How does a small helical protein grip a surface crowded with charges? The site on this target, a Ferritin/DPS domain-containing protein from Bacilli, is mostly helical and rich in glutamate, with scattered lysines, a polar loop and few hydrophobic side chains.

Target sequence: MAQDKKQVVEDLNLQLSNFTVLWTKIHNYHWYVKGHNFFALHEKFEELYNKVAVYVDEIAERALALEGNPVGKMSEVLEVSSIEEAEYGISAEKMVAQLATDFETVVKELKVAQGNAEEAGDDRSADMFIEIATELEHNIWMLKAYIG

The starting design, a 75-residue minibinder: SDDDEEVFERRVEQIERVIEEARREGDPRDAKVFLRILRRFAARIGRKYRKDPKNRAYAEIYARALAILRRFERQ

Co-folded model of the target and the binder:
Amino acid sequence: MAQDKKQVVEDLNLQLSNFTVLWTKIHNYHWYVKGHNFFALHEKFEELYNKVAVYVDEIAERALALEGNPVGKMSEVLEVSSIEEAEYGISAEKMVAQLATDFETVVKELKVAQGNAEEAGDDRSADMFIEIATELEHNIWMLKAYIG
Amino acid sequence: SDDDEEVFERRVEQIERVIEEARREGDPRDAKVFLRILRRFAARIGRKYRKDPKNRAYAEIYARALAILRRFERQ
């Protein structure tokens, strides 16, 4: 596999792992959120983990299309991921703030991945990274608006 | 296999640039986040080095990651 293609596959596997952690993390928040905003947050977290599930599938399939090997074990996911798992016993506001921070981290990593894909001449991977980053930026704005 | 040392070296360099940008012109909290990310990535490199100690590239990449951590965690 060419060096630039290996870099794109590594970038895909980083985000595959991050979104796999986030899928579980957002489910944790969906289950455990309490307080005055329960109905809105319960629904919003469900919307977000459903979107994350789409990203996981798209990223894994892109890695396969590049003849790479998508991360497919939870132990590997936890080793590769730059996103921390959920903590129990935190407030709704902290859940939202942590999720906004996690999405910001992913957006910064996607900007790097976009550049690597462009250097590789891999416009389709670059377009995928741009689209996901754009959608995450919209969600970051909404999460931050909730916090005030 | 996925033992491409150049990929790991490039990732270390890119994380360093994100940290530098965050400290110079960005939000210092971003630097903290990416220092933690680098620490985790260094641990991953260290494990690859221990499984293949004859591969000096992993040793060099690991040492570089640790040097970056020391430099920025003291500032």
């Amino acid at each position: 596999m060419a060096q630039d293609k290996k870099q794109v596959v590594e970038d895909l596997n980083l985000q595959l792992s991050n979104f796999t952690v986030l899928w579980t993390k957002i489910h944790n928040y969906h289950w455990y959120v309490k307080g005055h905003n329960f109905f809105a947050l319960h629904e919003k977290f469900e919307e977000l983990y459903n979107k994350v599930a789409v990203y996981v599938d798209e990223i894994a399939e892109r890695a396969l299309a590049l003849e790479g090997n998508p991360v497919g074990k939870m132990s590997e996911v936890l080793e590769v991921s730059s996103i921390e798992e959920a903590e129990y016993g935190i407030s709704a506001e902290k859940m939202v703030a942590q999720l906004a921070t996690d999405f910001e981290t992913v957006v910064k990593e996607l900007k790097v991945a976009q550049g690597n894909a462009e250097e590789a001449g891999d416009d389709r991977s670059a377009d995928m990274f741009i689209e996901i980053a754009t959608e995450l930026e919209h969600n970051i704005w909404m999460l931050k608006a909730y916090i005030g | 296999s996925d033992d491409d040392e150049e990929v790991f070296e490039r990732r270390v360099e890119q994380i360093e640039r994100v940290i530098e940008e965050a400290r110079r012109e960005g939000d210092p909290r971003d630097a903290k986040v990416f220092l933690r990310i680098l620490r985790r990535f260094a641990a991953r490199i260290g494990r690859k080095y221990r499984k293949d100690p004859k591969n000096r590239a992993y040793a060099e990449i690991y040492a570089r990651a640790l040097a970056i951590l020391r430099r920025f965690e003291r500032q």

All structures and binding outcomes here are computed predictions, not measurements. Three-letter names such as Glu10 denote target residues, while binder residues are spelled out.

What happens when candidate 1 changes valine 7 to alanine, arginine 10 to glutamine, arginine 11 to glutamate and isoleucine 37 to valine?

Result: It underperforms badly in silico, with no reliable pose. The original arginines form salt bridges to Glu119 and Glu109, while valine 7 rests against Lys6, Gln7 and Glu10, and isoleucine 37 against Ser82. Losing both positive charge and packing may be responsible.

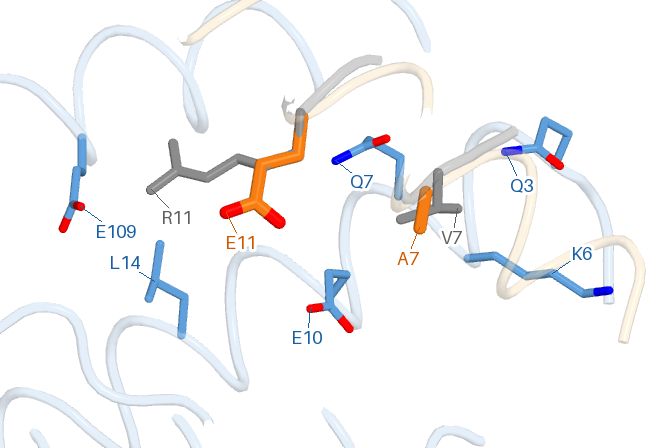
Valine 7 to alanine and arginine 11 to glutamate, overlaid on the earlier pose near Gln7, Glu10 and Glu109, with old side chains gray, new ones orange and target residues blue. Each close-up shows one of several predicted models, with close polar atoms joined by dashes; only those that persist from model to model count as bonds in the text.

How does candidate 2 fare with arginine 10 to lysine and arginine 29 to histidine?

Result: The modelled interface improves greatly, making this the best design so far. Lysine keeps the hydrogen bond to Asn116 and the bridge to Glu119, and adds packing against Gln7. Histidine grazes Thr101, where arginine had no lasting contact. These small differences hardly explain the gain.

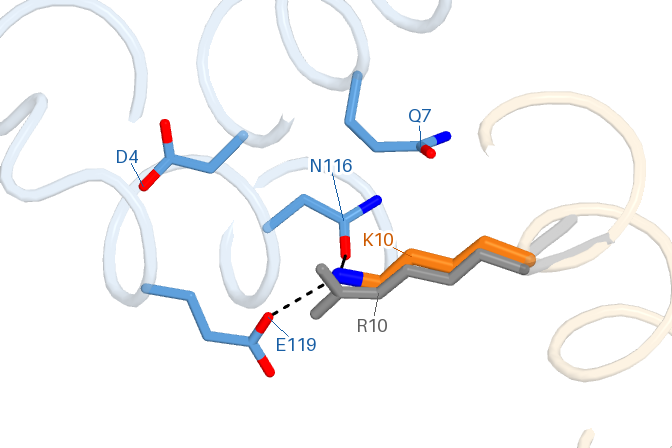
Arginine 10 to lysine, with Gln7, Asn116 and Glu119.

What follows from lysine 10 to tyrosine, arginine 36 to methionine, arginine 40 to lysine and arginine 47 to lysine?

Result: The modelled interface deteriorates sharply. Tyrosine hydrogen-bonds to Glu119 but loses the salt bridge and Asn116. Methionine gives up arginine's holds on Ser82 and Glu84. Lysine 40 keeps the backbone bond to Ser81 but not Leu78, while lysine 47 still pairs with Glu79. The combined polar losses probably matter.

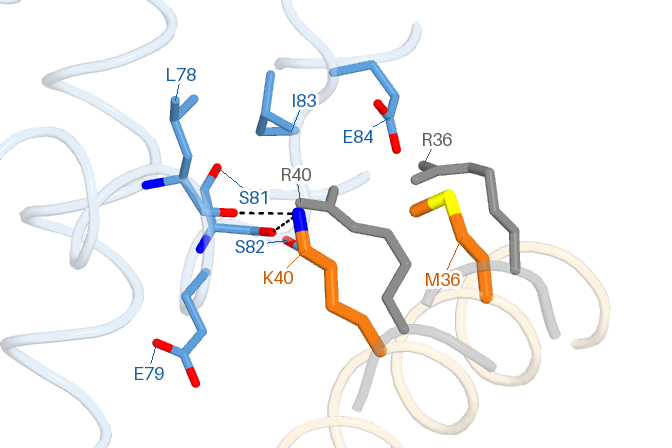
Arginine 40 to lysine and arginine 36 to methionine, with Leu78, Ser81, Ser82 and Glu84.

How does candidate 4 compare, with valine 7 to isoleucine, valine 18 to alanine, valine 33 to isoleucine and lysine 51 to arginine?

Result: It outperforms in silico and becomes the best design so far. Isoleucine 7 keeps valine's partners, and alanine 18 gives up only a faint contact with Val112. Isoleucine 33 settles against Glu104 and Lys108, whose carbon stems can offer nonpolar surface, and arginine 51 gains a bridge to Glu79. Either addition could help. Meanwhile, arginine 11 switches from Glu109 to Asp11.

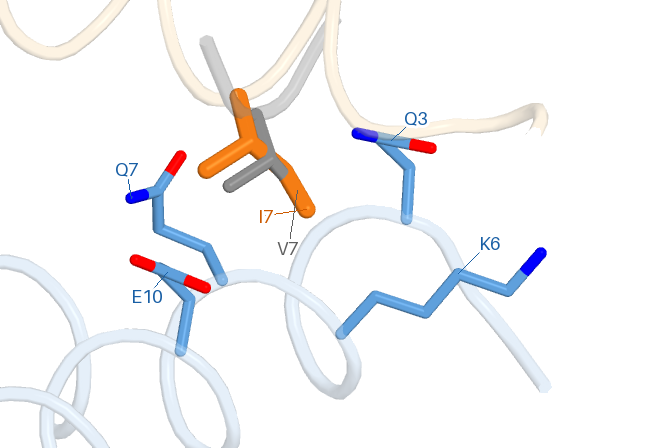
Valine 7 to isoleucine, with Lys6, Gln7 and Glu10.

What comes of glutamate 6 to aspartate, arginine 11 to lysine, aspartate 30 to glutamate and arginine 44 to tyrosine?

Result: Candidate 5 underperforms heavily in silico and has no dependable pose. The replaced residues bond with Gln3, Asp11, Lys108 and Glu10, respectively. Three substitutions keep their charge but alter their reach, and tyrosine cannot form a salt bridge; their separate effects are unknown.

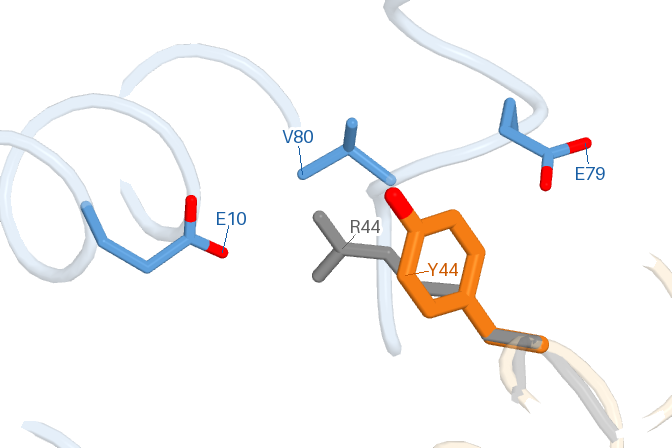
Arginine 44 to tyrosine, overlaid on the earlier pose near Glu10, Glu79 and Val80.

What about isoleucine 7 to valine together with arginine 44 to tyrosine?

Result: The modelled interface deteriorates. Valine stays against Gln7 and Glu10 but leaves Lys6. Tyrosine lies on Glu79 and Val80 without the bridge to Glu10, and arginine 47 loses its bridge to Glu79. Disturbing that neighbouring pair may add to the cost.

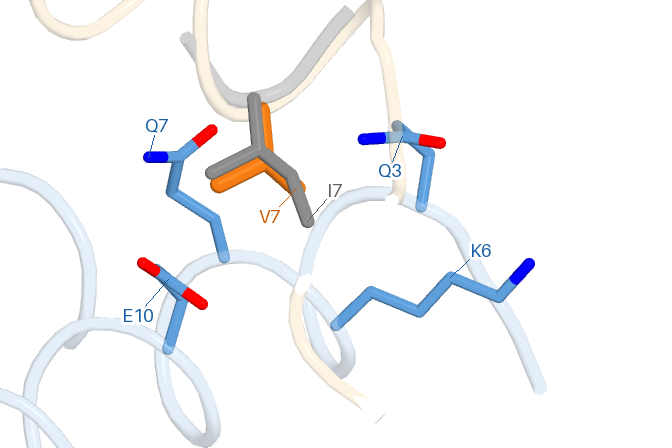
Isoleucine 7 to valine, with Lys6, Gln7 and Glu10.

Where do phenylalanine 34 to tryptophan and arginine 36 to histidine lead?

Result: The modelled interface improves, and candidate 7 becomes the best design so far. The larger tryptophan ring extends from Lys108 onto Val112, a scarce hydrophobic spot. Arginine 36 has by now drifted to the edge of Thr101 and Thr105, whereas histidine bonds to the Ser82 backbone and rests on Glu84. Both plausibly contribute.

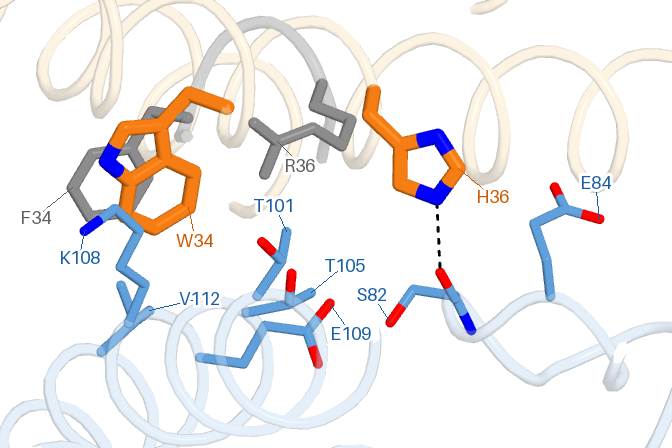
Phenylalanine 34 to tryptophan and arginine 36 to histidine, with Ser82, Glu84, Lys108 and Val112.

What is the effect of aspartate 3 to glutamate, glutamate 6 to leucine, histidine 29 to proline and tryptophan 34 to serine?

Result: This candidate underperforms in silico. Glutamate 3 preserves the bridge to Lys6, and leucine trades a hydrogen bond with Gln3 for packing. Proline loses histidine's bond to Glu104, while little serine only skims Lys108 and misses Val112. The losses on the binder's second helix are the likelier cause.

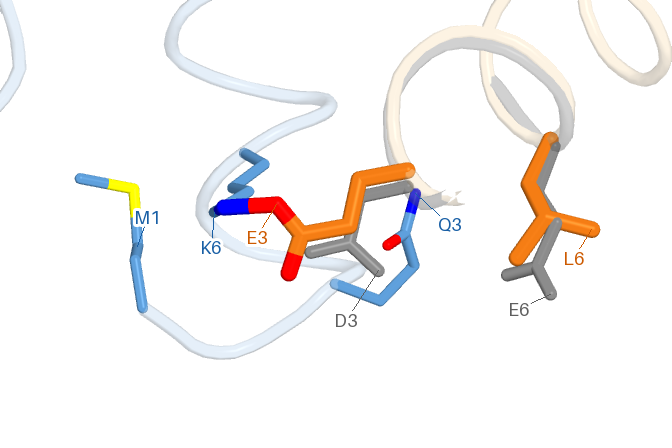
Aspartate 3 to glutamate and glutamate 6 to leucine, with Gln3 and Lys6.

How does candidate 9 do with aspartate 3 to glutamate and valine 12 to isoleucine?

Result: It roughly ties in silico and is set aside. Either acid makes a backbone hydrogen bond with Gln3 and a bridge to Lys6, and neither residue at position 12 has a lasting target contact.

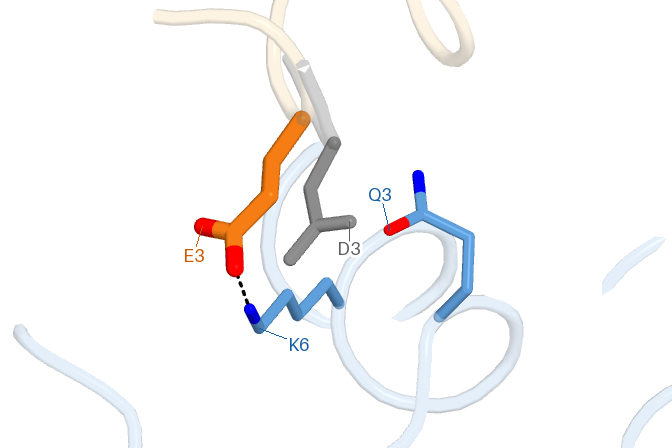
Aspartate 3 to glutamate, with Gln3 and Lys6.

And if aspartate 3 to glutamate accompanies lysine 32 to glutamate?

Result: The modelled interface holds level, so neither is kept. Glutamate 3 again pairs with Lys6. Position 32 engages no target residue before or after, which probably makes its charge reversal tolerable.

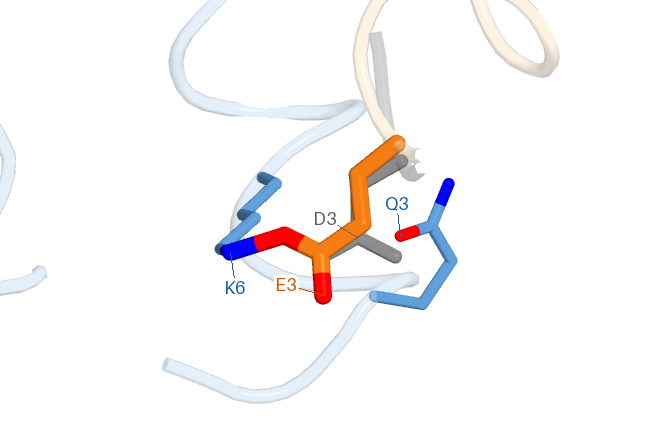
Aspartate 3 to glutamate, beside Gln3 and Lys6.

What do glutamine 14 to leucine, aspartate 30 to glutamate, isoleucine 33 to leucine and arginine 40 to lysine produce?

Result: The modelled interface deteriorates. Leucine 14 cannot make glutamine's hydrogen bond to Asn116 and only brushes Val112. Leucine 33, branched differently from isoleucine, loses Thr101 and Thr105. Glutamate 30 still bridges to Lys108, and lysine 40 keeps Glu84 but drops the Leu78 and Ser81 backbone bonds. Poorer fit at 14 and 33 is a plausible explanation.

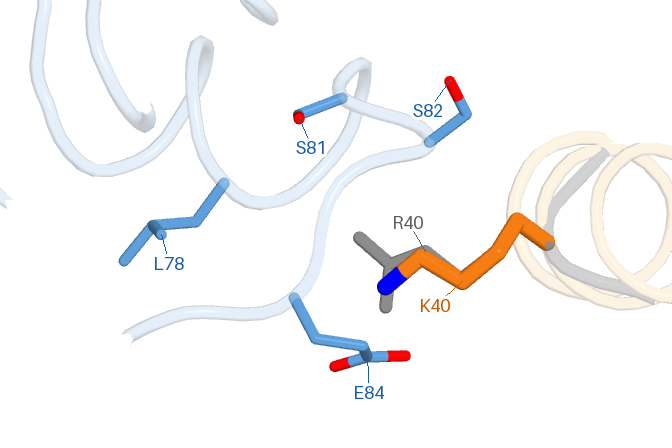
Arginine 40 to lysine, with Leu78, Ser81, Ser82 and Glu84.

How do glutamate 6 to aspartate and isoleucine 7 to glutamate affect the design?

Result: Candidate 12 underperforms in silico by a wide margin. The shorter aspartate loses Gln3, and glutamate 7 puts a negative charge close to Glu10, where isoleucine packed. Repulsion there may unsettle the helix, since lysine 10 also loses Asn116.

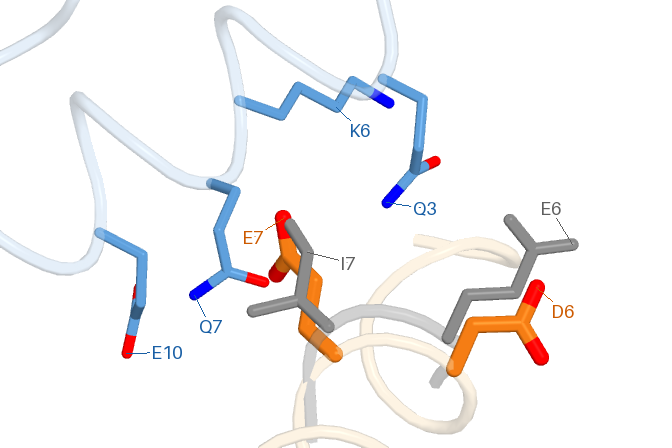
Isoleucine 7 to glutamate and glutamate 6 to aspartate, with Gln3, Lys6, Gln7 and Glu10.

What happens with aspartate 3 to asparagine and glutamate 6 to lysine?

Result: The modelled interface is about unchanged, and neither is adopted. The bridge to Lys6 and the hydrogen bonds to Gln3 give way to simple packing on Gln3. Those bonds appear dispensable, pointing to position 7 as candidate 12's main problem.

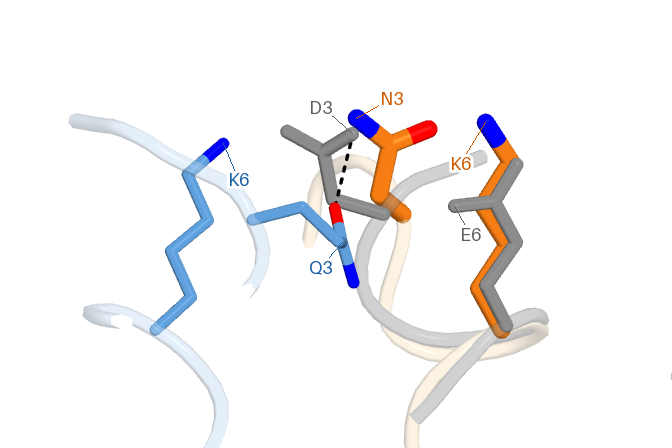
Aspartate 3 to asparagine and glutamate 6 to lysine, with Gln3 and Lys6.

How does aspartate 3 to glutamate work alongside arginine 44 to phenylalanine?

Result: The candidate draws level in silico and is not retained. Glutamate keeps Lys6. Phenylalanine 44 stays on Val80 without the Glu10 bridge, while phenylalanine 8 now packs against Glu10, perhaps compensating. Losing that bridge therefore seems insufficient to explain candidate 6.

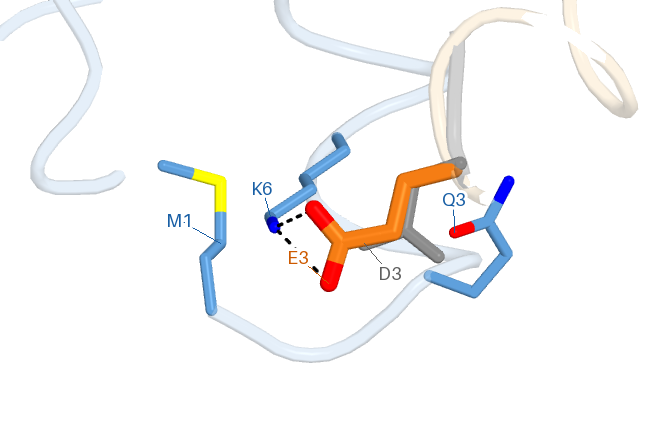
Aspartate 3 to glutamate, with Met1, Gln3 and Lys6.

What does candidate 15 show with aspartate 3 to glutamate and glutamate 6 to alanine?

Result: Little changes in silico, and the best design so far stands. The Lys6 bridge persists and alanine only grazes Gln3, again suggesting that position 6 needs no hydrogen bond.

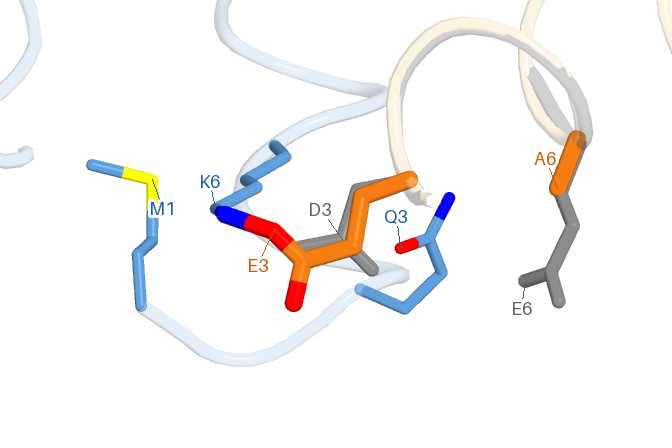
Aspartate 3 to glutamate and glutamate 6 to alanine, with Gln3 and Lys6.

What follows from aspartate 3 to asparagine, isoleucine 33 to leucine, histidine 36 to tryptophan and arginine 51 to glutamine?

Result: The candidate underperforms in silico. Asparagine loses Lys6, a loss tolerated earlier. Leucine again misses Thr101 and Thr105, bulky tryptophan loses histidine's hold on Ser82 and Glu84, and neutral glutamine cannot form the bridge to Glu79. Any of those three could be responsible.

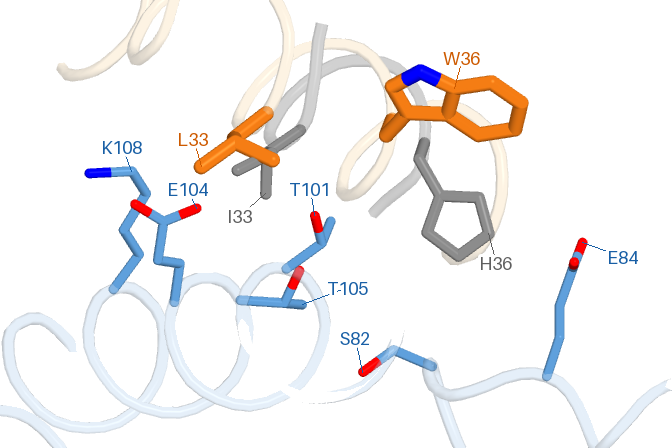
Isoleucine 33 to leucine and histidine 36 to tryptophan, with Ser82, Glu84, Thr101 and Thr105.

How do isoleucine 7 to valine and arginine 40 to lysine behave together?

Result: The modelled interface stays much the same, and neither is carried forward. Valine retains Lys6, Gln7 and Glu10. Lysine 40 keeps Ser82 and Glu84 without the backbone bonds to Leu78 and Ser81. This suggests that neither substitution alone explains the earlier setbacks.

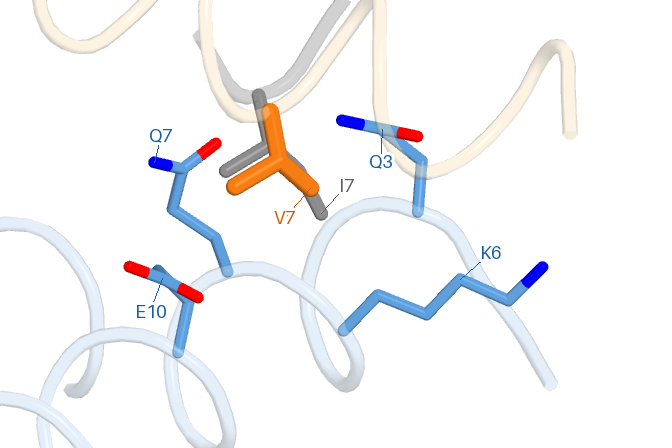
Isoleucine 7 to valine, with Gln3, Lys6, Gln7 and Glu10.

The overall best is candidate 7, which also carries the substitutions of candidates 2 and 4 and far outperforms the starting design in silico.

Final sequence: SDDDEEIFEKRVEQIERAIEEARREGDPHDAKIWLHILRRFAARIGRKYRRDPKNRAYAEIYARALAILRRFERQ

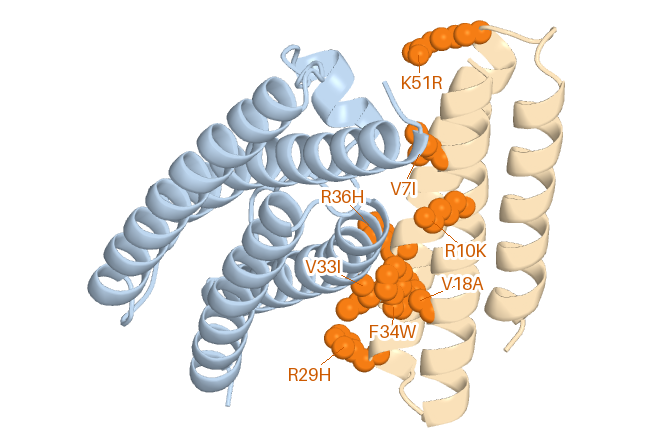
The final complex, with the target pale blue, the binder pale orange and side chains that differ from the start as orange spheres.

The predictions favor nonpolar packing surrounded by matched polar contacts, although grouped substitutions leave individual credit uncertain. On the binder's first helix, they favor isoleucine or valine at 7 against Lys6, Gln7 and Glu10, lysine at 10 for Asn116 and Glu119, arginine at 11 for Asp11, and glutamine at 14 for Val112 and Asn116.

On the second helix, they favor isoleucine at 33 across Thr101, Glu104, Thr105 and Lys108, and tryptophan at 34 over Lys108 and Val112. Around these sit histidine 29 at Glu104, aspartate 30 at Lys108, histidine 36 at Ser82, arginine or lysine 40 at Glu84, and arginines 47 and 51 at Glu79. Positions 3, 6, 12 and 32 look tolerant, and 44 accepts phenylalanine as well as arginine.

The predictions argue against an acid at 7, removing positive charge at 10, 11 or 51, leucine at 14 or 33, a small side chain at 34, methionine or tryptophan at 36, and tyrosine at 44.